# Study Guide: Building a Minibinder Against the Acetolactate Synthase Small Subunit

## The chemical problem

The target is the acetolactate synthase small subunit from Oscillospiraceae, the regulatory partner of an enzyme in branched-chain amino acid synthesis; the sequence shown may be one domain of it. Its site poses several problems at once. A helix offers greasy Val32, Leu33 and Leu34, then the more polar Thr37 and Thr41. Beside it run strands carrying Phe53, Pro54 and Phe60, and charges of both signs are scattered around, among them Asp55, Lys58, Asp91 and Lys93. A binder has to cover the greasy parts without stranding polar groups or placing like charges together.

The starting design is an 87-residue minibinder. Its first strand pairs with the target's strand through the backbone, its first helix lies against the target's helix, and its third helix reaches toward Phe53 and Lys93. Each mutant below is compared with the baseline, meaning the best design so far.

The structures and binding effects described here are all computed, and none has been measured in an experiment.

Target sequence: MELRPVKFDMQGAFLMEQKQTITLVVKNHPGVLLRITGLFTRRGFNIDSLTAFPDEKKEFTTMTITTYGDDATAKQIIRQVNKVQEVVASDLKAGEA

Starting design, the first baseline: PSEEEKKKYVVEIENPPEGGKEFFEELVEILEFLIEEYKKSGKSFKEVAEASIKKAEEELGPLPLRSREMTEEEEEEAEEAEEEAEQ

Predicted complex (target, then binder):
């Protein structure tokens, strides 16, 4: 099995970009989805898809974000997401679909 | 299967166009609006999402927003997340 480098950064290091799937449970507060997605776009992650559905009690929304990026940036995003008050659960899965 | 209406629905932004960051933010704002409408409504999320997307498309033209059935994986993740959040 071979890993193929897909990109150099500005410093010339190899970056091993791959599919990242992030699942979040957030409280239903105005603007929370925009704040979450902003963490991705500010870090240079392209969002390939975003799904959302509220729970039956209408207190939380579960969002799933699929993006393409390296592991280090994905872990940094998860750290930032976990600082958002409305985020009550988060999960990061890396790799193939 | 007794009833297929037990299936849950999501709203999805898929393959957002290269229209830029501002267009994606508009799509997310529409998504937030329809969730807020769902909170106020006695209707199903499917009904609210479909109506909200249709209204947005009447004003803005075709959008990469759709309501679709949840996958089995998404249903499992949702059930686990709801149980965890209730503790």
């Amino acid at each position: 099995m071979e890993l193929r480098p897909v990109k150099f950064d500005m410093q010339g290091a190899f970056l091993m970009e791959q599919k990242q799937t992030i699942t979040l449970v957030v409280k239903n507060h105005p603007g929370v989805l925009l704040r979450i997605t902003g963490l991705f776009t500010r870090r240079g992650f392209n969002i390939d898809s975003l799904t959302a559905f509220p729970d039956e009690k209408k207190e939380f929304t579960t969002m799933t974000i699929t993006t393409y990026g390296d592991d280090a940036t994905a872990k940094q995003i998860i750290r930032q997401v976990n600082k958002v008050q409305e985020v009550v659960a988060s999960d990061l899965k890396a790799g193939e679909a | 299967p007794s009833e297929e209406e037990k299936k849950k629905y999501v709203v999805e932004i898929e393959n957002p166009p290269e229209g830029g960051k501002e267009f994606f933010e508009e799509l997310v704002e529409i998504l937030e609006f329809l969730i807020e409408e769902y909170k106020k409504s006695g209707k199903s999320f499917k009904e609210v999402a479909e109506a909200s997307i249709k209204k947005a498309e009447e004003e803005l033209g075709p959008l990469p927003l759709r309501s679709r059935e949840m996958t089995e994986e998404e249903e499992e993740e949702a059930e686990e997340a709801e149980e965890e959040a209730e503790q």

## Glu32Ser + Ile35Val + Tyr38Asn

What happens when three positions on the binder's first helix change together, Glu32 to Ser, Ile35 to Val and Tyr38 to Asn?

Result: this triple mutant is predicted to destabilize the complex by a large margin, so the baseline stays. In the baseline, Glu32's side chain hydrogen-bonds to the target's backbone from Gly31 to Leu34, Tyr38 packs against Pro54 and Lys58, and Ile35 makes only light contacts. The mutant's placement is too uncertain to read new contacts. Serine and asparagine are smaller than the residues they replace, which probably costs contact, but the mutations cannot be separated.

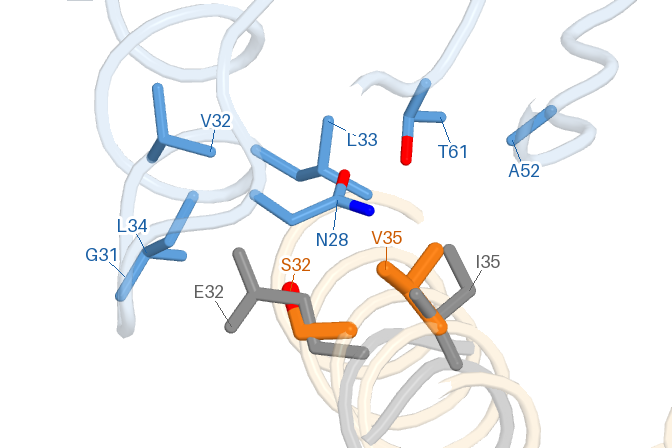
Glu32Ser and Ile35Val near target residues Asn28, Gly31, Val32, Leu33, Leu34, Ala52 and Thr61, with the old side chains gray, the new ones orange and the target's residues blue. Here and below, any dashes link polar atoms that lie close in one sampled model; a bond that most other predictions lack is treated as absent in the text.

## Val28Lys + Glu77Met

How does the complex respond when Val28, on the first helix, becomes Lys and Glu77, on the third helix, becomes Met?

Result: the double mutant comes out far behind in the prediction, and neither mutation is kept. Val28 packs on the target's Leu33 and Leu34, while Glu77 forms a salt bridge with the target's Lys93. No trustworthy contacts can be given for the mutant. A likely reason is that one mutation sets a charge against leucines while the other removes a charge that had a partner; their shares are unknown.

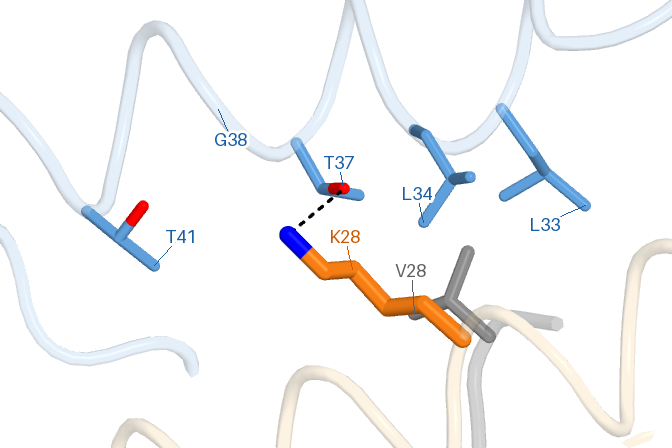
Val28Lys near target residues Leu33, Leu34, Thr37, Gly38 and Thr41.

## Tyr38Asp + Glu74Tyr

Can Tyr38 on the first helix become Asp while Glu74 on the third helix becomes Tyr?

Result: a large loss is predicted for this mutant, and the baseline is unchanged. Tyr38 packs on the target's Pro54 and Lys58, and its backbone also hydrogen-bonds to Lys58. Glu74 only grazes Thr51. The mutant's pose is not settled enough to show what replaces these contacts. Aspartate lacks the aromatic ring that covers Pro54, which may matter more than its charge being opposite to that of Lys58, though Glu74Tyr could also contribute.

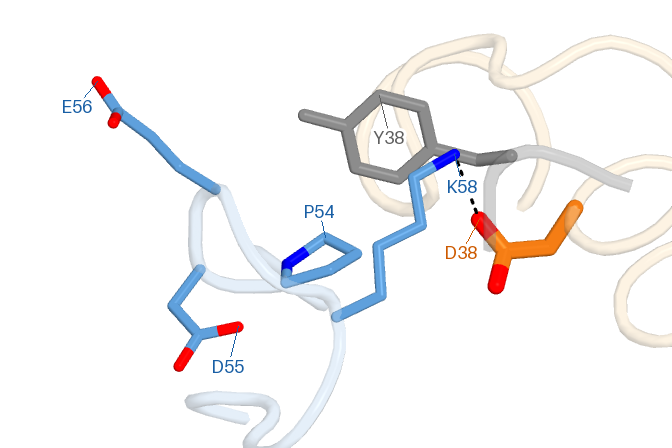
Tyr38Asp near target residues Pro54, Asp55, Glu56 and Lys58.

## Lys21Gly + Glu32Met

What if Lys21 becomes Gly and Glu32 becomes Met, both on the first helix?

Result: the mutant is predicted to destabilize the complex, plainly but not drastically, and the baseline holds. Here the contacts can be read. Met32 still packs on the target's Gly31, Leu33 and Leu34, but glutamate's hydrogen bonds to the backbone there are gone. Gly21 loses a slight contact with Thr41. Methionine can fill space but cannot replace a carboxylate's hydrogen bonds, a plausible part of the loss, as is glycine's poor fit in helices.

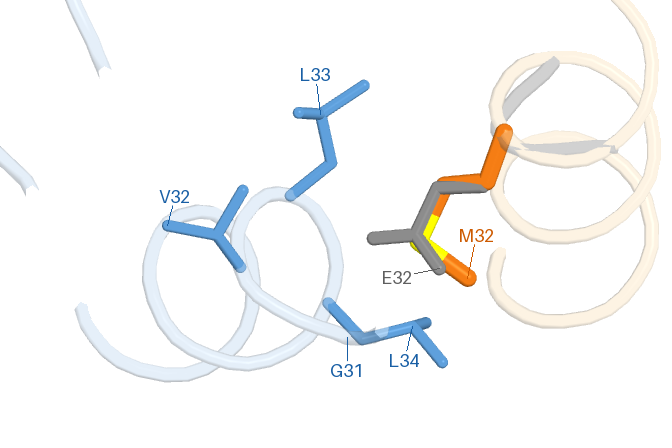
Glu32Met near target residues Gly31, Val32, Leu33 and Leu34.

## Arg68Ser

What does a single mutation do at Arg68, on the binder's second strand, when it becomes Ser?

Result: Arg68Ser comes out far behind in the prediction, so arginine remains. That is a striking size for a residue that touches the target only lightly, at Thr51. The mutant yields no dependable contacts, and the baseline's contacts do not explain the loss. Arginine may have a role within the binder itself, but nothing here shows one.

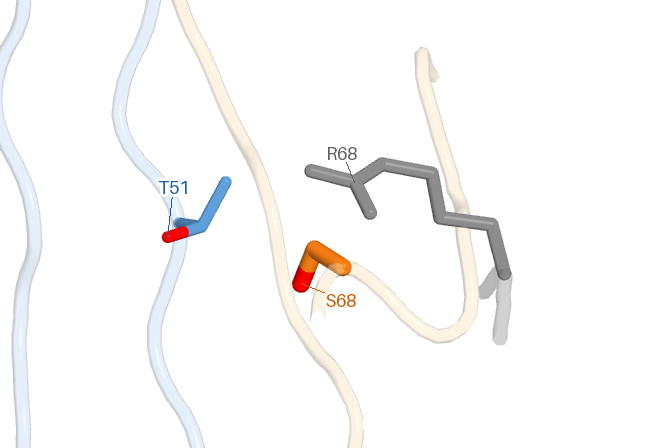
Arg68Ser, laid onto the earlier design's pose, near target residue Thr51.

## Lys39Tyr + Ser41Trp

Do two aromatic residues suit the end of the first helix and the loop after it, with Lys39 becoming Tyr and Ser41 becoming Trp?

Result: the double mutant is predicted to destabilize the complex strongly, and the baseline keeps Lys39 and Ser41. Lys39's side chain packs on the target's Asn28 and hydrogen-bonds to its backbone, while Ser41 uses its own backbone to hydrogen-bond to Lys58. Where the new rings would settle is unclear. Their bulk may be hard to fit here, but the pair does not show which one does the harm.

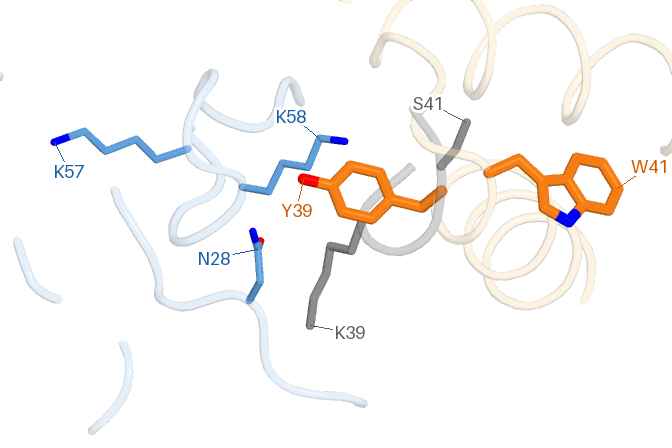
Lys39Tyr and Ser41Trp, laid onto the earlier design's pose, near target residues Asn28, Lys57 and Lys58.

## Glu32Met + Ala85Gly

How does Glu32Met fare when it is paired with Ala85Gly on the third helix?

Result: this mutant falls far behind in the prediction, and the baseline stays in place. Met32 again packs on the target's Gly31, Leu33 and Leu34 without glutamate's hydrogen bonds to the backbone. Gly85 gives up alanine's light contact with Val88. The missing hydrogen bonds are a reasonable suspect, and glycine may also loosen the helix; the two effects stay tangled.

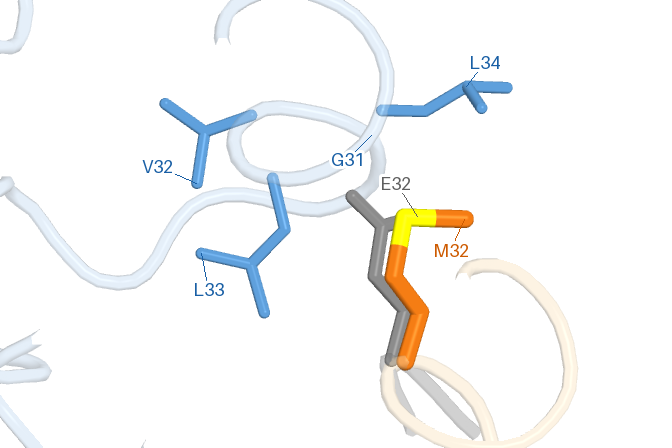
Glu32Met near target residues Gly31, Val32, Leu33 and Leu34.

## Lys39Leu

What follows when Lys39, on the first helix, becomes Leu and nothing else changes?

Result: Lys39Leu is predicted to stabilize the complex, and it is carried forward in a new baseline. Lysine's hydrogen bond to the backbone of the target's Asn28 disappears, yet Leu39 still packs on Asn28 and now on Lys58 as well. Leucine also removes a positive charge from the neighborhood of Lys58, which probably helps.

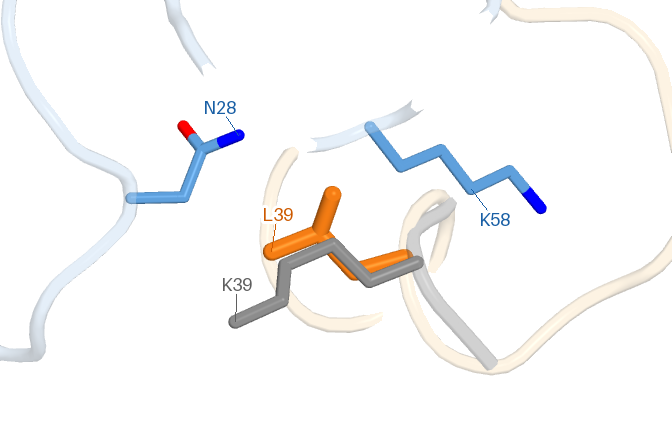
Lys39Leu near target residues Asn28 and Lys58.

## Val10His

Can Val10, on the binder's first strand, become His?

Result: the prediction puts Val10His far behind the baseline, which keeps valine. Val10 packs on the target's Thr51, in the stretch where the two proteins pair strand to strand. The mutant has no reliable placement, so its contacts remain unknown. Histidine is more polar than valine and carries a ring, and either trait may suit this spot poorly.

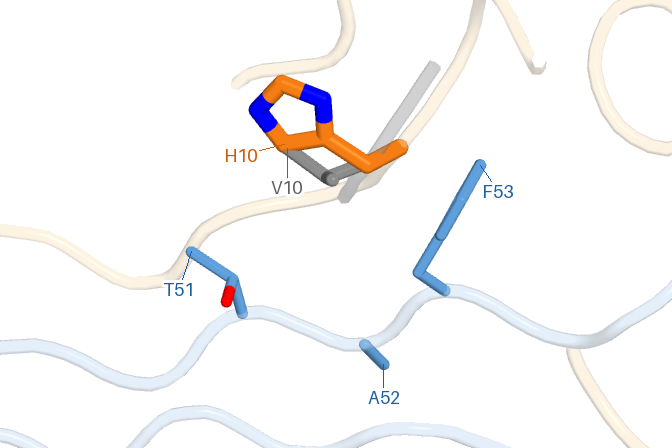
Val10His near target residues Thr51, Ala52 and Phe53.

## Ala81Met + Glu82Leu

What do two larger, uncharged side chains do on the third helix, with Ala81 becoming Met and Glu82 becoming Leu?

Result: the double mutant comes out ahead in the prediction, and both mutations join the baseline. Ala81 only brushes the target, whereas Met81 packs along Thr23, Leu24, Val25, Ala89, Ser90 and Asp91. Glu82 has slight contacts with Val25 and Phe53; Leu82 packs on Phe60. The unchanged Glu77 also gains a hydrogen bond to Thr23. The added greasy surface likely helps, although the pair does not reveal each share.

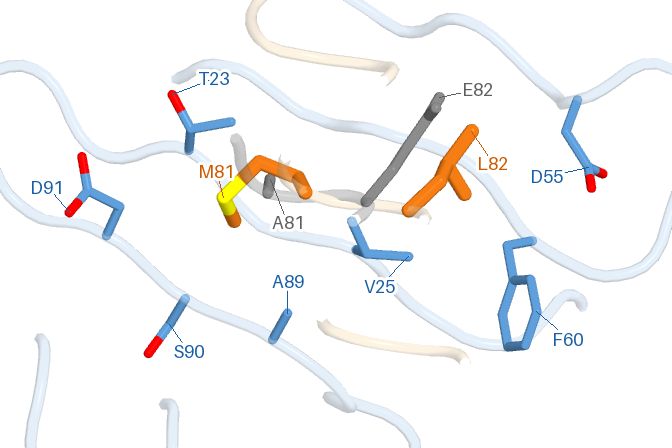
Ala81Met and Glu82Leu near target residues Thr23, Val25, Asp55, Phe60, Ala89, Ser90 and Asp91.

## Glu12Met + Leu31Lys

How does the baseline take Glu12Met on the first strand together with Leu31Lys on the first helix?

Result: a severe loss is predicted, so both original residues stay. Glu12 packs on the target's Thr51, and Leu31 packs on Leu33, Leu50 and Ala52. The mutant's contacts cannot be assigned with confidence. Setting lysine's charge among nonpolar target residues is a likely problem, though Glu12Met may share in the result.

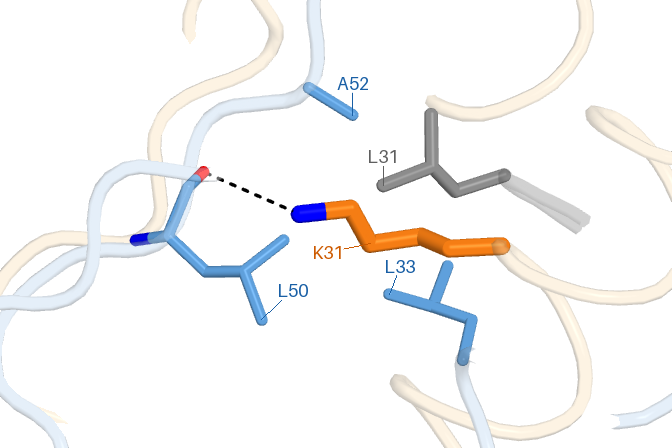
Leu31Lys near target residues Leu33, Leu50 and Ala52.

## Glu25Ile + Tyr38Asn

What if two first-helix positions change, Glu25 to Ile and Tyr38 to Asn?

Result: the mutant is predicted to destabilize the complex to a plain degree, and it is set aside. Asn38 keeps the backbone hydrogen bond to the target's Lys58 but loses tyrosine's packing on Pro54 and Lys58. Ile25 still touches Leu34 lightly and no longer reaches Thr41. Elsewhere, Glu77 drops its hydrogen bond to Thr23. The missing aromatic ring may account for part of the loss.

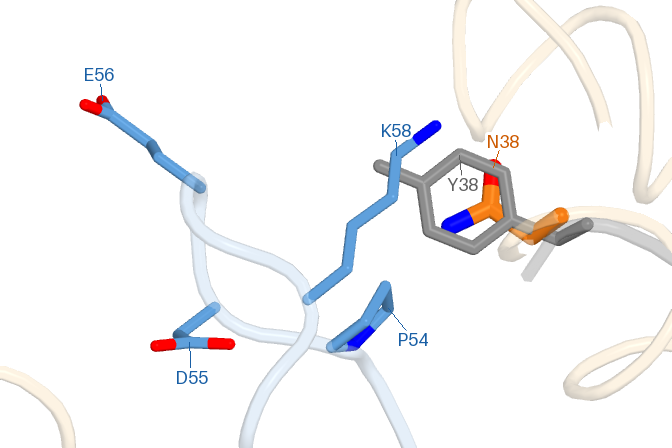
Tyr38Asn near target residues Pro54, Asp55, Glu56 and Lys58.

## Lys21Gln + Ser41Trp + Glu77Asn

What happens when Lys21 becomes Gln, Ser41 becomes Trp and Glu77 becomes Asn, on the first helix, the following loop and the third helix?

Result: this triple mutant comes out far behind in the prediction, leaving the baseline as it was. Gln21 still packs on the target's Thr41. Trp41 makes no lasting contact, and the backbone hydrogen bond to Lys58 is lost. Asn77 has only light contacts where Glu77 hydrogen-bonds to Thr23 and forms a salt bridge with Lys93. Asparagine has no charge to offer Lys93, a probable cost, but the blame cannot be divided.

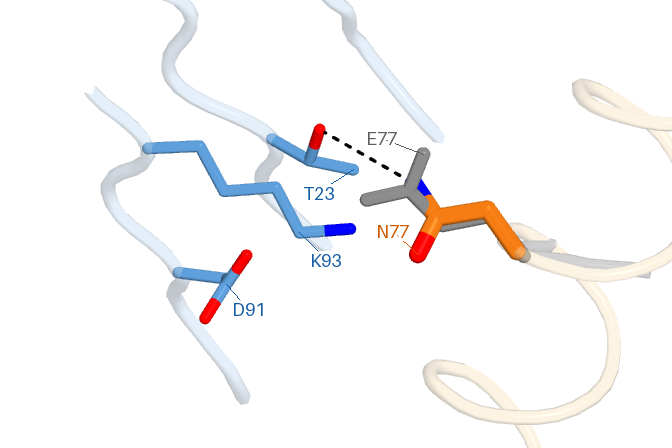
Glu77Asn near target residues Thr23, Asp91 and Lys93.

## Met81Phe

Would an aromatic ring serve at position 81, on the third helix, if Met81 becomes Phe?

Result: Met81Phe is predicted to destabilize the complex, a plain loss, and methionine stays. Phe81 still packs on the target's Thr23, Val25 and Asp91, but the packing on Leu24, Ala89 and Ser90 is gone. Glu77 also loses its hydrogen bond and packing at Thr23. Methionine's flexible chain may simply suit this surface better than a rigid ring.

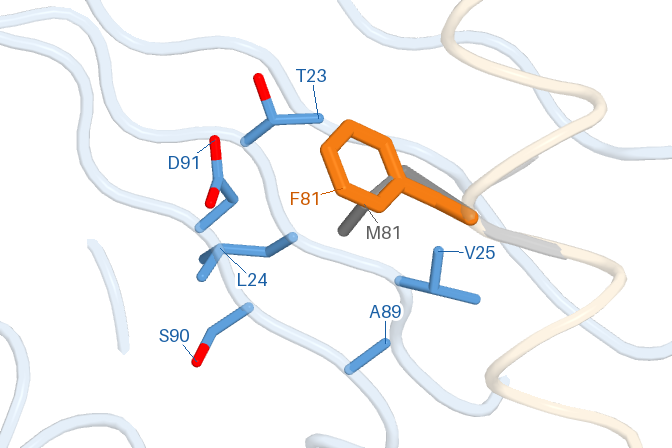
Met81Phe near target residues Thr23, Leu24, Val25, Ala89, Ser90 and Asp91.

## Glu29Tyr + Tyr38Arg + Leu39Trp

Can the first helix accept Glu29Tyr, Tyr38Arg and Leu39Trp together?

Result: the prediction shows a large loss for the triple mutant, and none of its mutations is kept. In the baseline, Glu29 packs on the target's Leu34, Tyr38 on Pro54 and Lys58, and Leu39 on Asn28 and Lys58. The new arrangement is too uncertain to describe. Arginine brings a positive charge toward Lys58, a likely mismatch, but two other changes accompany it.

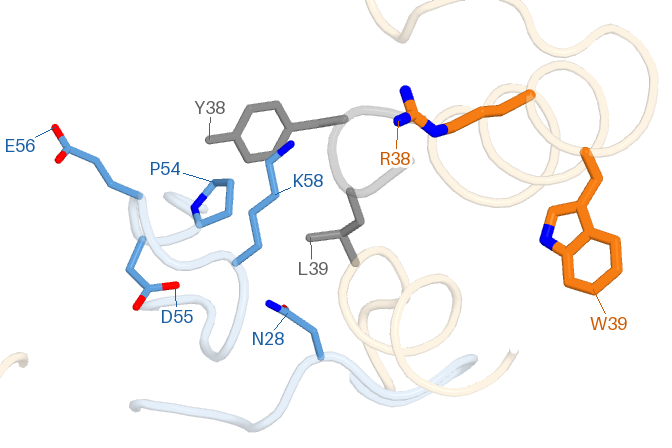
Tyr38Arg and Leu39Trp, laid onto the earlier design's pose, near target residues Asn28, Pro54, Asp55, Glu56 and Lys58.

## Glu14Asp + Leu39Gln + Ala85Phe

What do Glu14Asp on the first strand, Leu39Gln on the first helix and Ala85Phe on the third helix do together?

Result: the mutant comes out plainly behind in the prediction, and the baseline stands. Asp14 keeps the same faint contacts with the target's Asp48 and Ser49. Gln39 gains a side-chain hydrogen bond to Lys58's backbone but no longer packs on that residue. Phe85 exchanges Val25 for Phe60 and keeps Val88. Around them, Phe45 and Ala78 gain packing on Phe53, Lys8 loses it, and Glu77 loses its hydrogen bond to Thr23. With gains and losses mixed, the contacts give no clear cause.

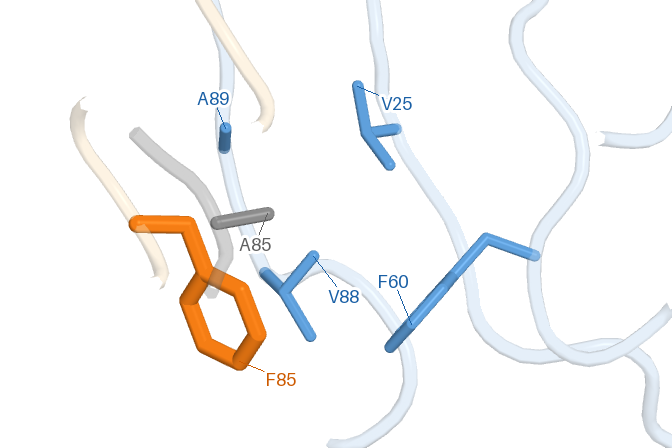
Ala85Phe near target residues Val25, Phe60, Val88 and Ala89.

## Glu84Lys

Does reversing a charge on the third helix matter, with Glu84 becoming Lys?

Result: Glu84Lys is predicted to leave the complex about as stable as before, and the baseline is retained. Glu84 has no steady contact with the target, and Lys84 only skims Ala89, Ser90 and Asp91. Lysine's charge is opposite to that of Asp91, but so slight a contact probably adds little.

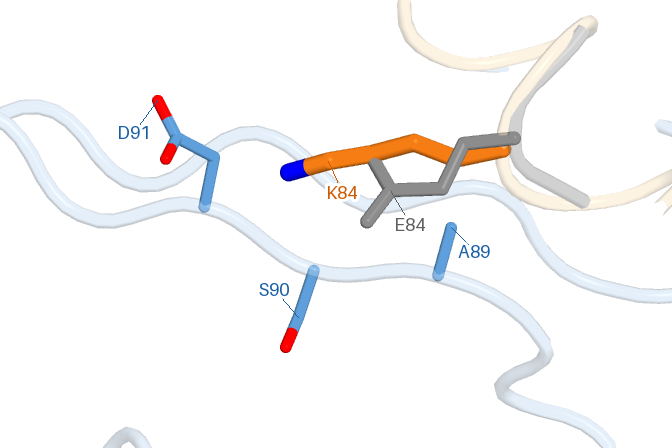
Glu84Lys near target residues Ala89, Ser90 and Asp91.

## Glu32Asp + Phe45Arg + Arg68Val

What if Glu32 becomes Asp on the first helix, Phe45 becomes Arg on the second helix and Arg68 becomes Val on the second strand?

Result: the triple mutant is predicted to destabilize the complex heavily, and the baseline is kept. Glu32 hydrogen-bonds to the target's backbone from Gly31 to Leu34, Phe45 packs on Pro54, and Arg68 lightly touches Thr51. No firm contacts emerge for the mutant. Aspartate keeps the charge but is shorter, and arginine lacks phenylalanine's greasy ring; either could hurt, and Arg68Val may too.

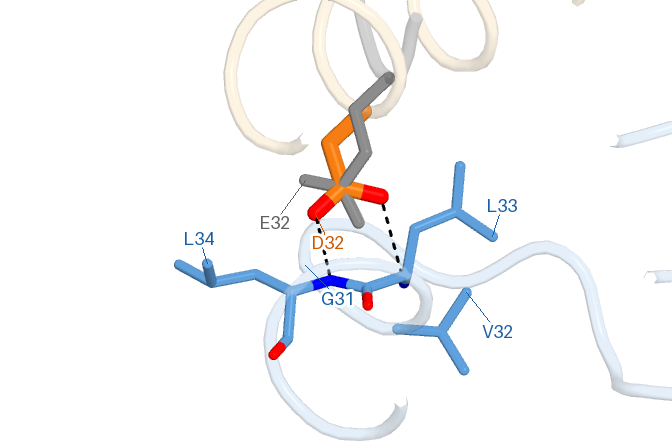
Glu32Asp near target residues Gly31, Val32, Leu33 and Leu34.

## Lys6Arg + Val10Leu + Glu29Lys

How does the baseline respond to Lys6Arg in the leading loop, Val10Leu on the first strand and Glu29Lys on the first helix?

Result: this mutant is predicted to stabilize the complex, and all three mutations go into the baseline. Arg6, like Lys6, has no steady contact with the target. Leu10 keeps its packing on Thr51 but gives up Phe53, which Ala78 now packs against. Lys29 packs on Leu34 as glutamate did. These modest shifts do not explain the gain or show which mutation matters most.

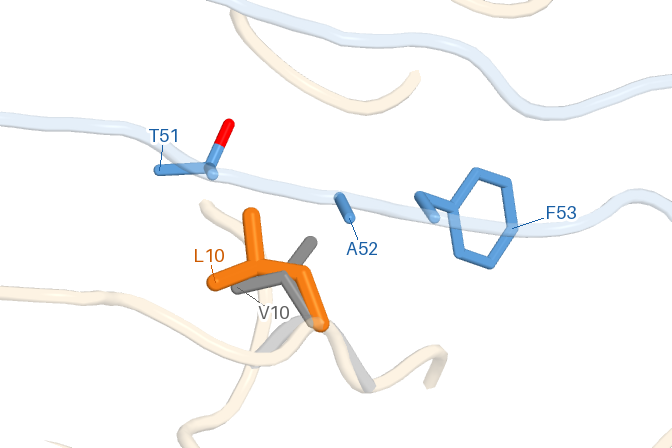
Val10Leu near target residues Thr51, Ala52 and Phe53.

## The final design

The last baseline is the overall best, and it is predicted to bind far better than the starting design. It carries Lys6Arg, Val10Leu, Glu29Lys, Lys39Leu, Ala81Met and Glu82Leu.

Final design: PSEEERKKYLVEIENPPEGGKEFFEELVKILEFLIEEYLKSGKSFKEVAEASIKKAEEELGPLPLRSREMTEEEEEEAEEMLEEAEQ

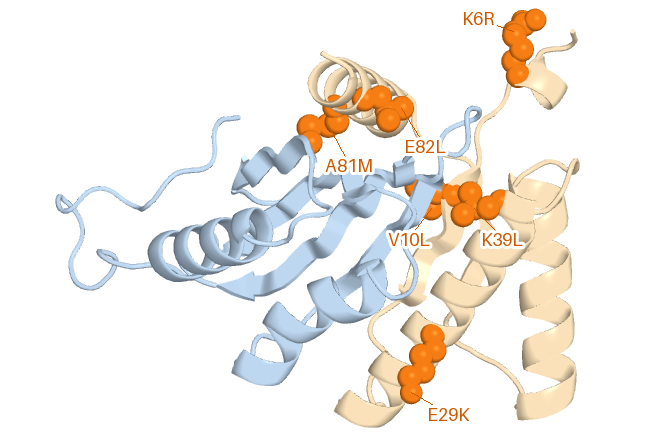
The whole final complex, with the target pale blue, the binder pale orange and the side chains that differ from the start shown as orange spheres.

## What this target wants from a binder

The predictions favor greasy side chains where the binder's first helix meets the target's Leu33 and Leu34. Val28 and Leu31 fill that role, and lysine at either position appears only in mutants that fall far behind, each time with a second mutation. Nearby, Glu32 is best left alone: serine, methionine and aspartate all appear in losing mutants. Methionine keeps the packing, which hints that the hydrogen bonds to the target's backbone matter.

Around Pro54 and Lys58, the predictions favor Tyr38 for its ring; asparagine, aspartate and arginine all lose there, always in company. Position 39 prefers leucine to lysine in a direct test, while tyrosine, tryptophan and glutamine appear only in losing combinations. Tryptophan at 41 is also best avoided, with the same doubt.

On the first strand, position 10 suits a greasy side chain: valine and leucine both serve, and histidine alone costs a great deal. On the third helix, Met81 and Leu82 arrive together in a winning pair, and phenylalanine at 81 is worse by itself. Glu77 is worth keeping for Thr23 and Lys93, though its replacements were never tested alone. Arg68 also deserves protection, for reasons the contacts do not show. Position 84, by contrast, tolerates a reversed charge.